Interviewer: A tryptophan sits on a helix of our target, a thioredoxin family protein from Deinococcus, with acidic side chains along the same helix and a loop just beyond it.

The target sequence is: MPVTRLEICTEHLSIEVREALLDAVWNALRISPGMVTADGNVELALAQCDPDIRPEDAPLVRVDGQEFRNVTPERLVTLMKRWSR

The starting minibinder, 94 residues long, is: SLILMYYKRHMKNFREFISDFEEALKKNDDDDLLKRLFSGLKAHLKIIEDFVEEYAGDLSPDDEKDLLKQHKKDKKEMKRDLKKVKKLLKKKIS

Computed backbone of the complex, before any changes:
Amino acid sequence: MPVTRLEICTEHLSIEVREALLDAVWNALRISPGMVTADGNVELALAQCDPDIRPEDAPLVRVDGQEFRNVTPERLVTLMKRWSR
Amino acid sequence: SLILMYYKRHMKNFREFISDFEEALKKNDDDDLLKRLFSGLKAHLKIIEDFVEEYAGDLSPDDEKDLLKQHKKDKKEMKRDLKKVKKLLKKKIS
């Protein structure tokens, strides 16, 4: 079964926003960057994705390469609900 | 400071994941999954190391000294924990 890759792009993120996103993932999935969920279905990455990412599009999140712009921690929680089954 | 608060949260999460892994060793027989979870523990230690490397210099000299001293102690404890659970993992999958 393929592992879904959740990638948080670091471009234009303050430490406060970055840490809020990471905390949201930890609370929902119990993983930190580089980890895979216990059921083996989701992998989290935290990385620079593209130098051309615009500040107005941050936070940028990728799910298996599909990009989501302006992902607040609240929107990230909603996005992760697709894996809460 | 915020940096120290975030550091402490990463350390708390590591300790919780160690506990979660020990429970997984008792309840789960999927060796590949258990190996991936153990790799996650090692990845978490690297996250803490990278956090300190990236942000410790943003602290005052006194706070930086305190963080580095605490991190040295915590790193020793984390490595001890990793060694313990690696031994348990090897025993289970052998």

How do they meet?

Designer: The structures here are computed, so every effect on binding is a prediction and not a measurement. The binder's first helix lies along that tryptophan, target Trp26, and the acidic Glu19 and Asp23. Its second helix reaches from target Ile15 and Arg18 to the loop that includes Pro33 and Ala38. Each candidate is compared with its parent, the best design so far.

Interviewer: In the binder's first helix, His10 rests against target Glu19 and hydrogen-bonds to it. What does His10Trp do?

Designer: It gives a better predicted binder, which becomes the parent. Trp10 keeps the Glu19 contacts and also reaches target Leu22 and Pro33. The larger ring probably helps by covering nonpolar surface while still offering a hydrogen-bond donor.

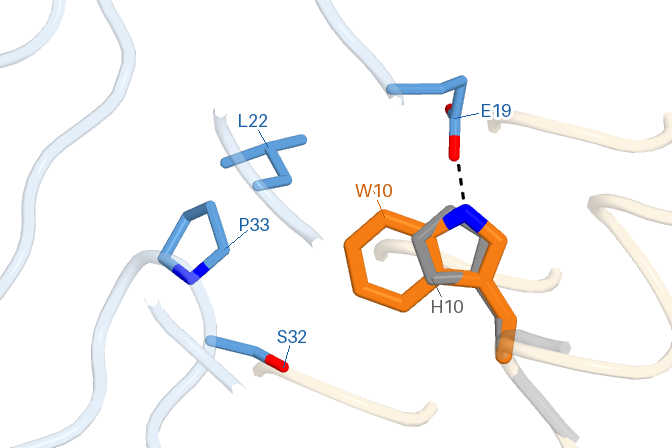
His10Trp, with the old side chain in gray, the new one in orange, and target Glu19, Leu22, Ser32 and Pro33 in blue. Each close-up shows one of several predicted models, with close polar atoms joined by dashes; the description keeps to bonds found in a majority of the models.

Interviewer: Next door, binder Arg9 forms salt bridges with target Glu19 and Asp23. What about Arg9Glu?

Designer: That candidate is far less likely to bind, by the model. The salt bridges disappear and Glu9 sits close to target Asp23, so repulsion between negative charges is the likely cause. Arg9 stays.

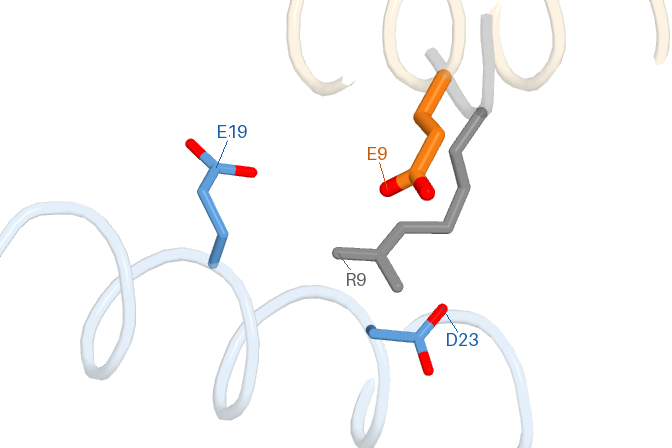
Arg9Glu beside target Glu19 and Asp23.

Interviewer: In the second helix, binder Leu33 touches target Gly40. How does Leu33Gln fare?

Designer: It is predicted to be strongly deleterious, and is dropped. Gln33 lies against target Ala38, while binder Arg36 trades its salt bridge to target Glu43 for loop contacts, and binder Glu16 loses contacts with target Trp26 and Arg30. A nonpolar side chain may suit this spot better, but these shifts do not clearly explain so large an effect.

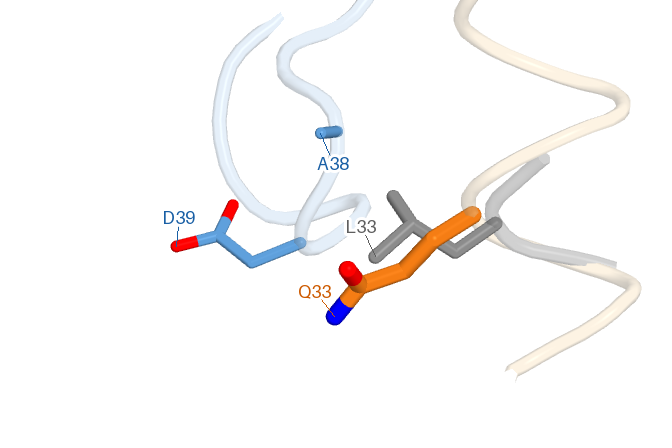
Leu33Gln near target Ala38 and Asp39, with the old binder laid onto the new pose.

Interviewer: Trp10Val replaces the binder ring that spans target Glu19, Leu22 and Pro33. What follows?

Designer: A much poorer predicted binder, so Trp10 remains. The model cannot place this candidate reliably, leaving no new contacts to interpret. Valine is short, has no side-chain donor and is less comfortable in a helix, any of which could contribute.

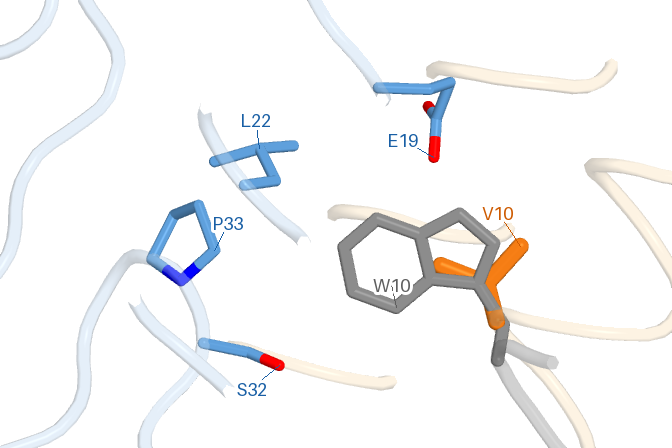
Trp10Val with target Glu19, Leu22, Ser32 and Pro33.

Interviewer: Binder Ile47, in the second helix, leans on target Pro33. And Ile47Trp?

Designer: The edit is predicted to be beneficial and is carried forward. Trp47 still meets Pro33 and adds target Leu22, Ser32 and Leu46. An aromatic ring seems to fill this largely nonpolar patch, where helix, loop and strand come together, better than isoleucine does.

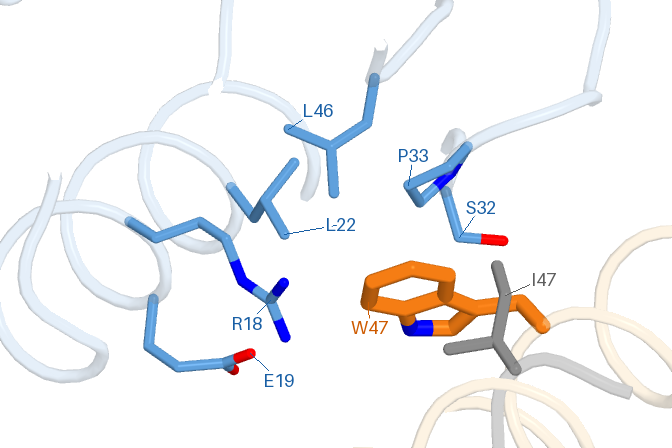
Ile47Trp among target Arg18, Glu19, Leu22, Ser32, Pro33 and Leu46.

Interviewer: In this parent, binder Trp10 hydrogen-bonds to target Glu19 and touches Leu22 and Ser32. What happens with Trp10His?

Designer: By the model, the candidate is less likely to bind, and the parent stands. His10 preserves the hydrogen bond but reaches neither Leu22 nor Ser32. That suggests tryptophan's extra packing matters in this background.

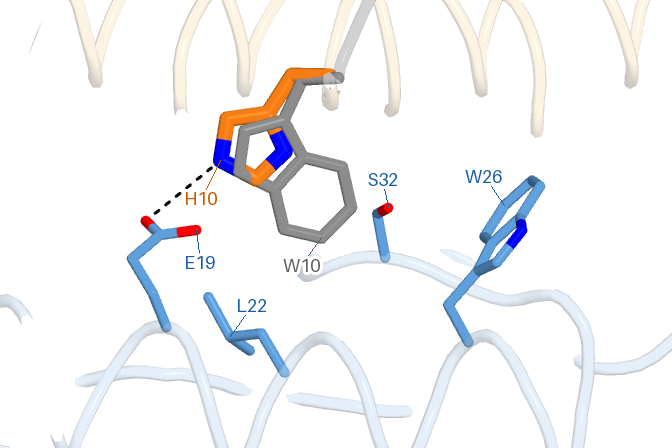
Trp10His with target Glu19, Leu22, Trp26 and Ser32.

Interviewer: Further along the second helix, binder Phe51 rests on target Ile15. What does Phe51Glu do?

Designer: It is predicted to be neutral, so Phe51 is retained. Glu51 gives up the Ile15 contact and forms a salt bridge with target Arg18. The new charge pair may roughly repay the lost packing.

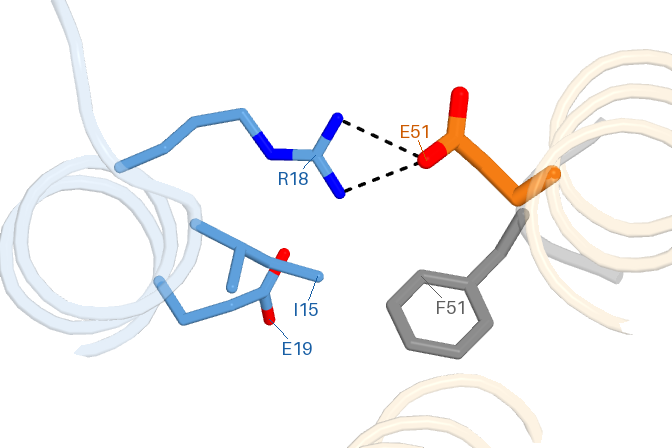
Phe51Glu near target Ile15, Arg18 and Glu19.

Interviewer: Take Asn13Arg, Trp47Tyr and Leu59Asp together. Binder Asn13 hydrogen-bonds to target Trp26, binder Trp47 covers the patch around target Pro33, and Leu59, in a binder loop, has no lasting target contact.

Designer: This candidate is about as likely to bind as the parent, by the model, and is not kept. Arg13 lies against target Trp26 and pairs with Asp23. Tyr47 touches target Leu22, Pro33 and Leu46 and hydrogen-bonds to Glu19. Another aromatic ring plausibly does the same job, though gains and losses among the edits could cancel.

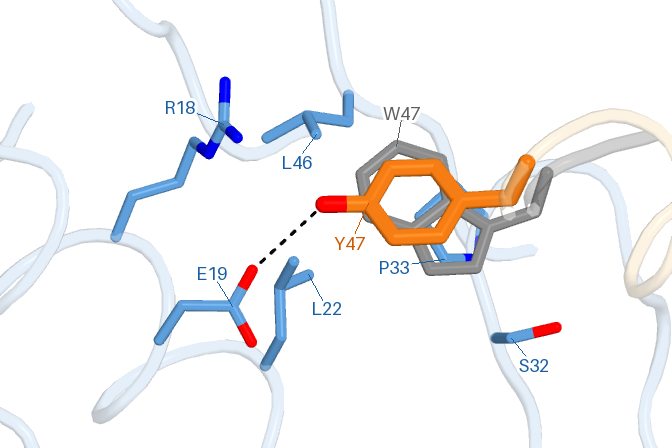
Trp47Tyr with target Arg18, Glu19, Leu22, Ser32, Pro33 and Leu46.

Interviewer: What about Asn13Met, Arg36Ile and Trp47Ala? Binder Asn13 and Trp47 start with those same contacts, while Arg36, in the second helix, touches target Gly40 and hydrogen-bonds to the backbone of Ala38.

Designer: Together they make a far poorer predicted binder, and none is adopted. No dependable bound arrangement emerges. Alanine would leave the patch around target Pro33 largely uncovered, which is a plausible cause, but its effect cannot be separated from the other edits.

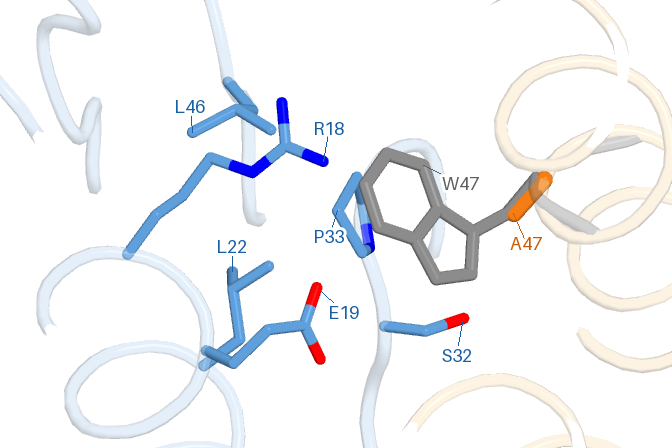
Trp47Ala, with the variant laid onto the parent's pose, near target Leu22, Ser32, Pro33 and Leu46.

Interviewer: Consider Arg9Tyr, Phe17Val and Trp47Phe. Binder Arg9 pairs with target Glu19 and Asp23, binder Phe17 touches target Trp26 and Met35, and binder Trp47 meets target Leu22, Ser32, Pro33 and Leu46.

Designer: The combination is more likely to bind, by the model, and becomes the parent. Tyr9 hydrogen-bonds to target Asp23, Val17 keeps the Trp26 and Met35 contacts, and Phe47 sits on Leu22 and Pro33. Binder Glu16 also settles against target Trp26 and Arg30. Several other contacts vanish, so the gain has no obvious explanation, and no single edit can take the credit.

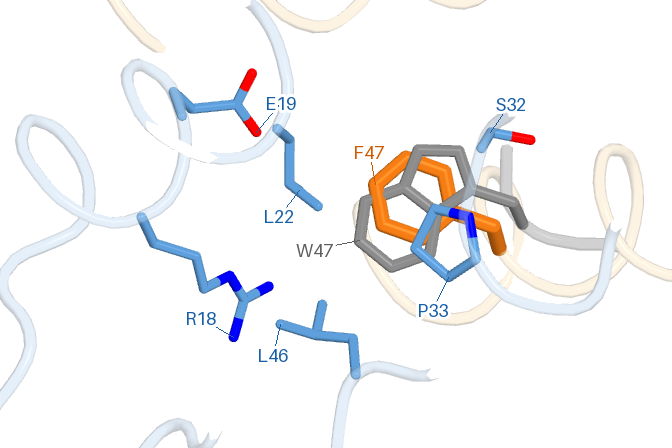
Trp47Phe among target Arg18, Glu19, Leu22, Ser32, Pro33 and Leu46.

Interviewer: Now binder Tyr9 bonds to target Asp23, binder Asn13 touches target Trp26, and Glu64, in the binder's third helix, makes no regular contact. How do Tyr9Arg, Asn13His and Glu64Gln fare?

Designer: As a set they are predicted to be neutral, leaving the parent in place. Arg9 regains salt bridges to target Glu19 and Asp23, and His13 both touches and hydrogen-bonds to Trp26. Such polar contacts may bring little net gain because they replace interactions with water.

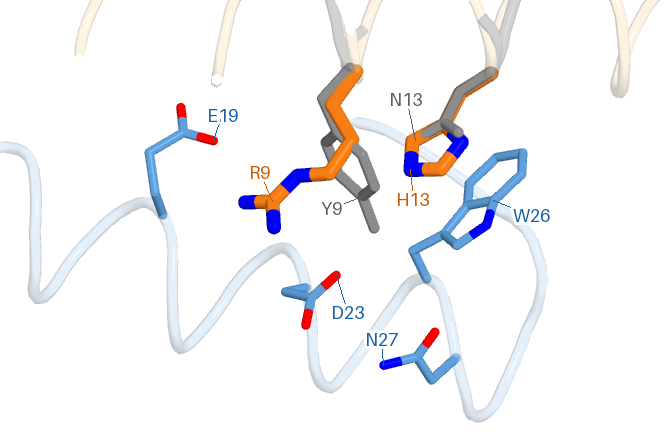
Tyr9Arg and Asn13His with target Glu19, Asp23, Trp26 and Asn27.

Interviewer: And Tyr6Ala, Trp10His and Asp31Pro? Binder Tyr6 lies on target Ile15 and Glu19, binder Trp10 meets target Glu19, Leu22 and Ser32, and Asp31, in the binder's second helix, has no persistent target contact.

Designer: The result is neither a better nor a poorer predicted binder, and the parent is unchanged. Ala6 and His10 touch only target Glu19, with His10 keeping the hydrogen bond. Trp10His alone is predicted to be deleterious in the earlier parent, so either the new background or the accompanying edits may compensate. The contacts do not say which.

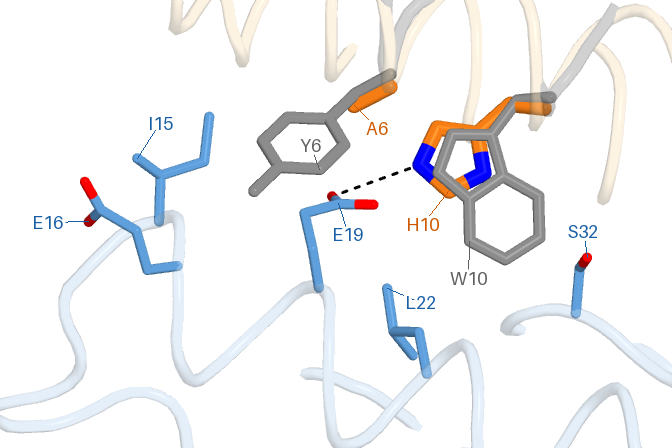
Trp10His and Tyr6Ala near target Ile15, Glu16, Glu19, Leu22 and Ser32.

Interviewer: What does Tyr9Met do on its own, given the binder tyrosine's hydrogen bond to target Asp23?

Designer: By the model, binding is about equally likely, and Tyr9 stays. Met9 only grazes target Glu19 and Asp23, so the hydrogen bond appears dispensable. Avoiding negative charge here seems to matter more than making a particular contact.

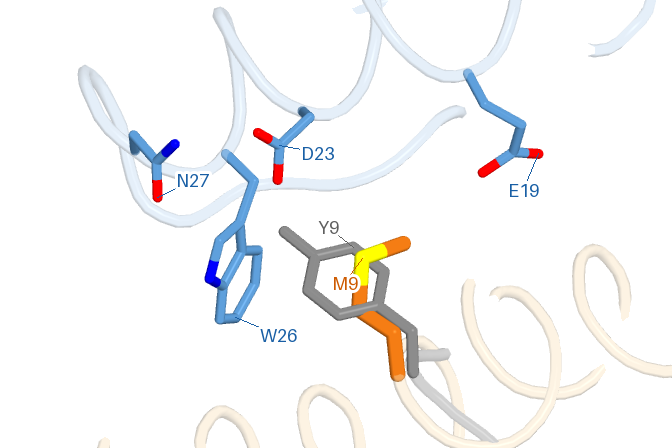
Tyr9Met beside target Glu19, Asp23, Trp26 and Asn27.

Interviewer: Tyr6His changes the first-helix binder residue resting on target Ile15 and Glu19. What is the prediction?

Designer: Neutral, and the edit is not taken forward. His6 loses Ile15 but stays against Glu19 and hydrogen-bonds to it, perhaps an even exchange.

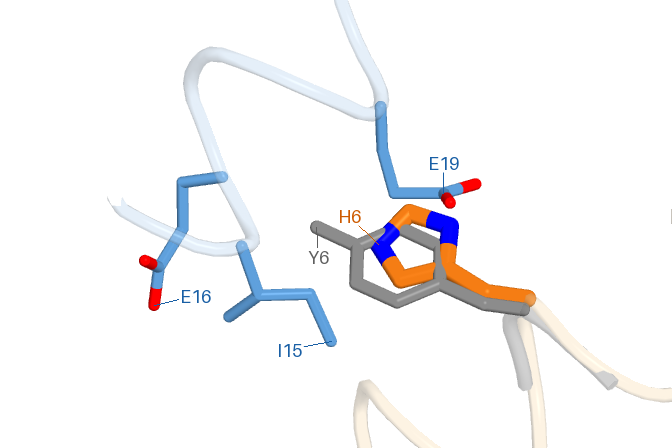
Tyr6His with target Ile15, Glu16 and Glu19.

Interviewer: What about Trp10Lys, Asn13Leu and Arg36Tyr together?

Designer: In the parent, Trp10 meets target Glu19, Leu22 and Ser32, and Asn13 touches target Trp26. Binder Arg36 bonds to the target's Gly34 backbone, lies on Val36 and pairs with Glu43. The combination is predicted to be strongly deleterious and is set aside. The binder shifts: Lys10 pairs with target Glu19, Leu13 stays on Trp26, and Tyr36 merely brushes the loop. Binder Asp20 also loses its salt bridge to target Arg30. Weaker anchoring at both helix and loop may be responsible, though no one edit can be blamed.

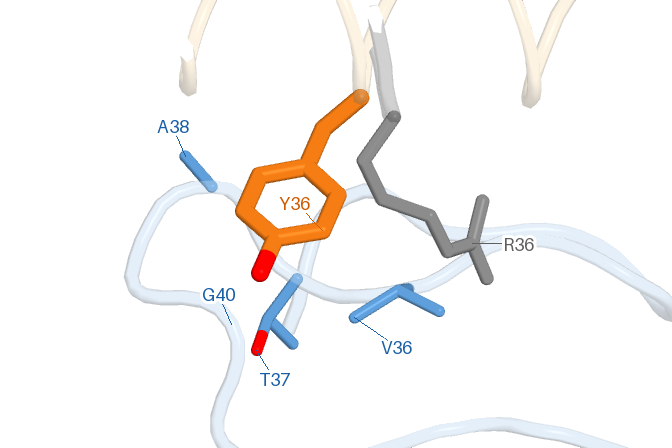
Arg36Tyr near target Val36, Thr37, Ala38 and Gly40, with the old binder laid onto the new pose.

Interviewer: Back at binder Tyr6, against target Ile15 and Glu19, how does Tyr6Ile do?

Designer: It yields a comparable predicted binder, so Tyr6 remains. Ile6 touches the same target residues, and binder Trp10 gains contact with target Trp26. This position apparently does not need a ring.

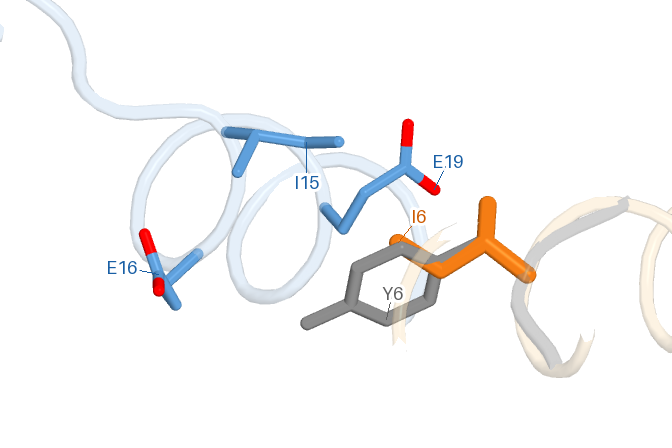
Tyr6Ile beside target Ile15, Glu16 and Glu19.

Interviewer: The binder's own Glu16, in its first helix, lies against target Trp26 and Arg30 and forms a salt bridge with the latter. What about Glu16Phe?

Designer: That edit is predicted to be neutral and is not kept. Phe16 touches both residues without the salt bridge. An aromatic face can sit well against tryptophan and arginine, which may offset the lost charge pair.

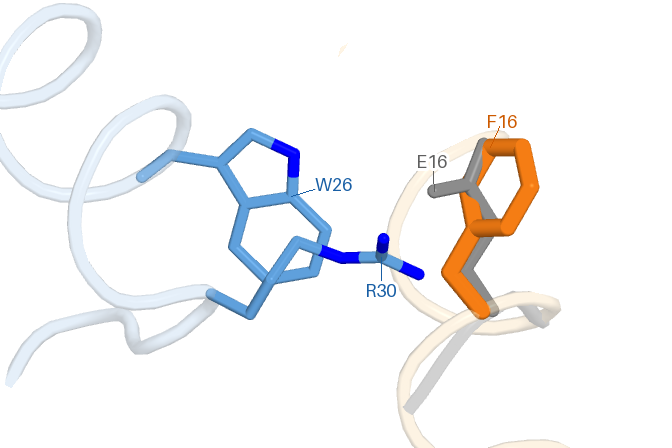
Glu16Phe with target Trp26 and Arg30.

Interviewer: Which design ranks highest overall?

Designer: The one carrying Arg9Tyr, His10Trp, Phe17Val and Ile47Phe relative to the start. It is a far better predicted binder than the starting design, and its interface is modelled with confidence.

Its sequence is: SLILMYYKYWMKNFREVISDFEEALKKNDDDDLLKRLFSGLKAHLKFIEDFVEEYAGDLSPDDEKDLLKQHKKDKKEMKRDLKKVKKLLKKKIS

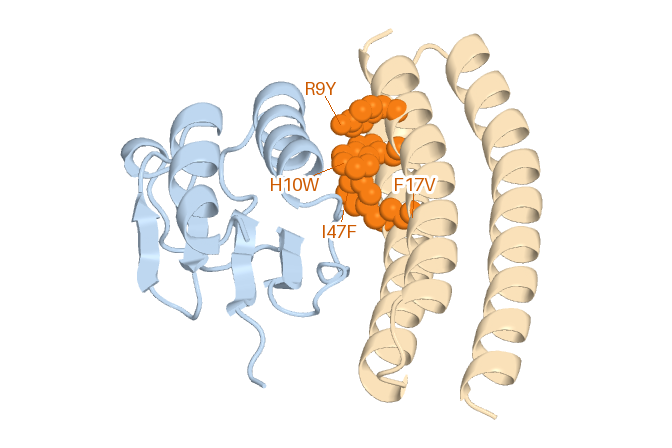
The whole final complex, with the target in pale blue, the binder in pale orange, and side chains that differ from the start as orange spheres.

Interviewer: So what does this target want from a binder?

Designer: The predictions favor aromatic side chains at binder positions 10 and 47, over the patch around target Leu22 and Pro33. At 10, tryptophan combines packing with a hydrogen bond to target Glu19, although histidine is tolerated in one combination. At 47, tryptophan outranks isoleucine, and phenylalanine and tyrosine both appear workable alongside other edits. Around them, the best design keeps Asn13 and Val17 against target Trp26, Leu33 and Arg36 along the target loop, and acidic residues facing target Arg18 and Arg30. Binder positions 6, 16 and 51 look more forgiving, and 9 accommodates tyrosine, methionine or arginine.

The predictions disfavor glutamate at binder position 9, valine at 10 and glutamine at 33. They also weigh against the combinations that replace binder Asn13 and Arg36 while removing the ring at 10 or 47.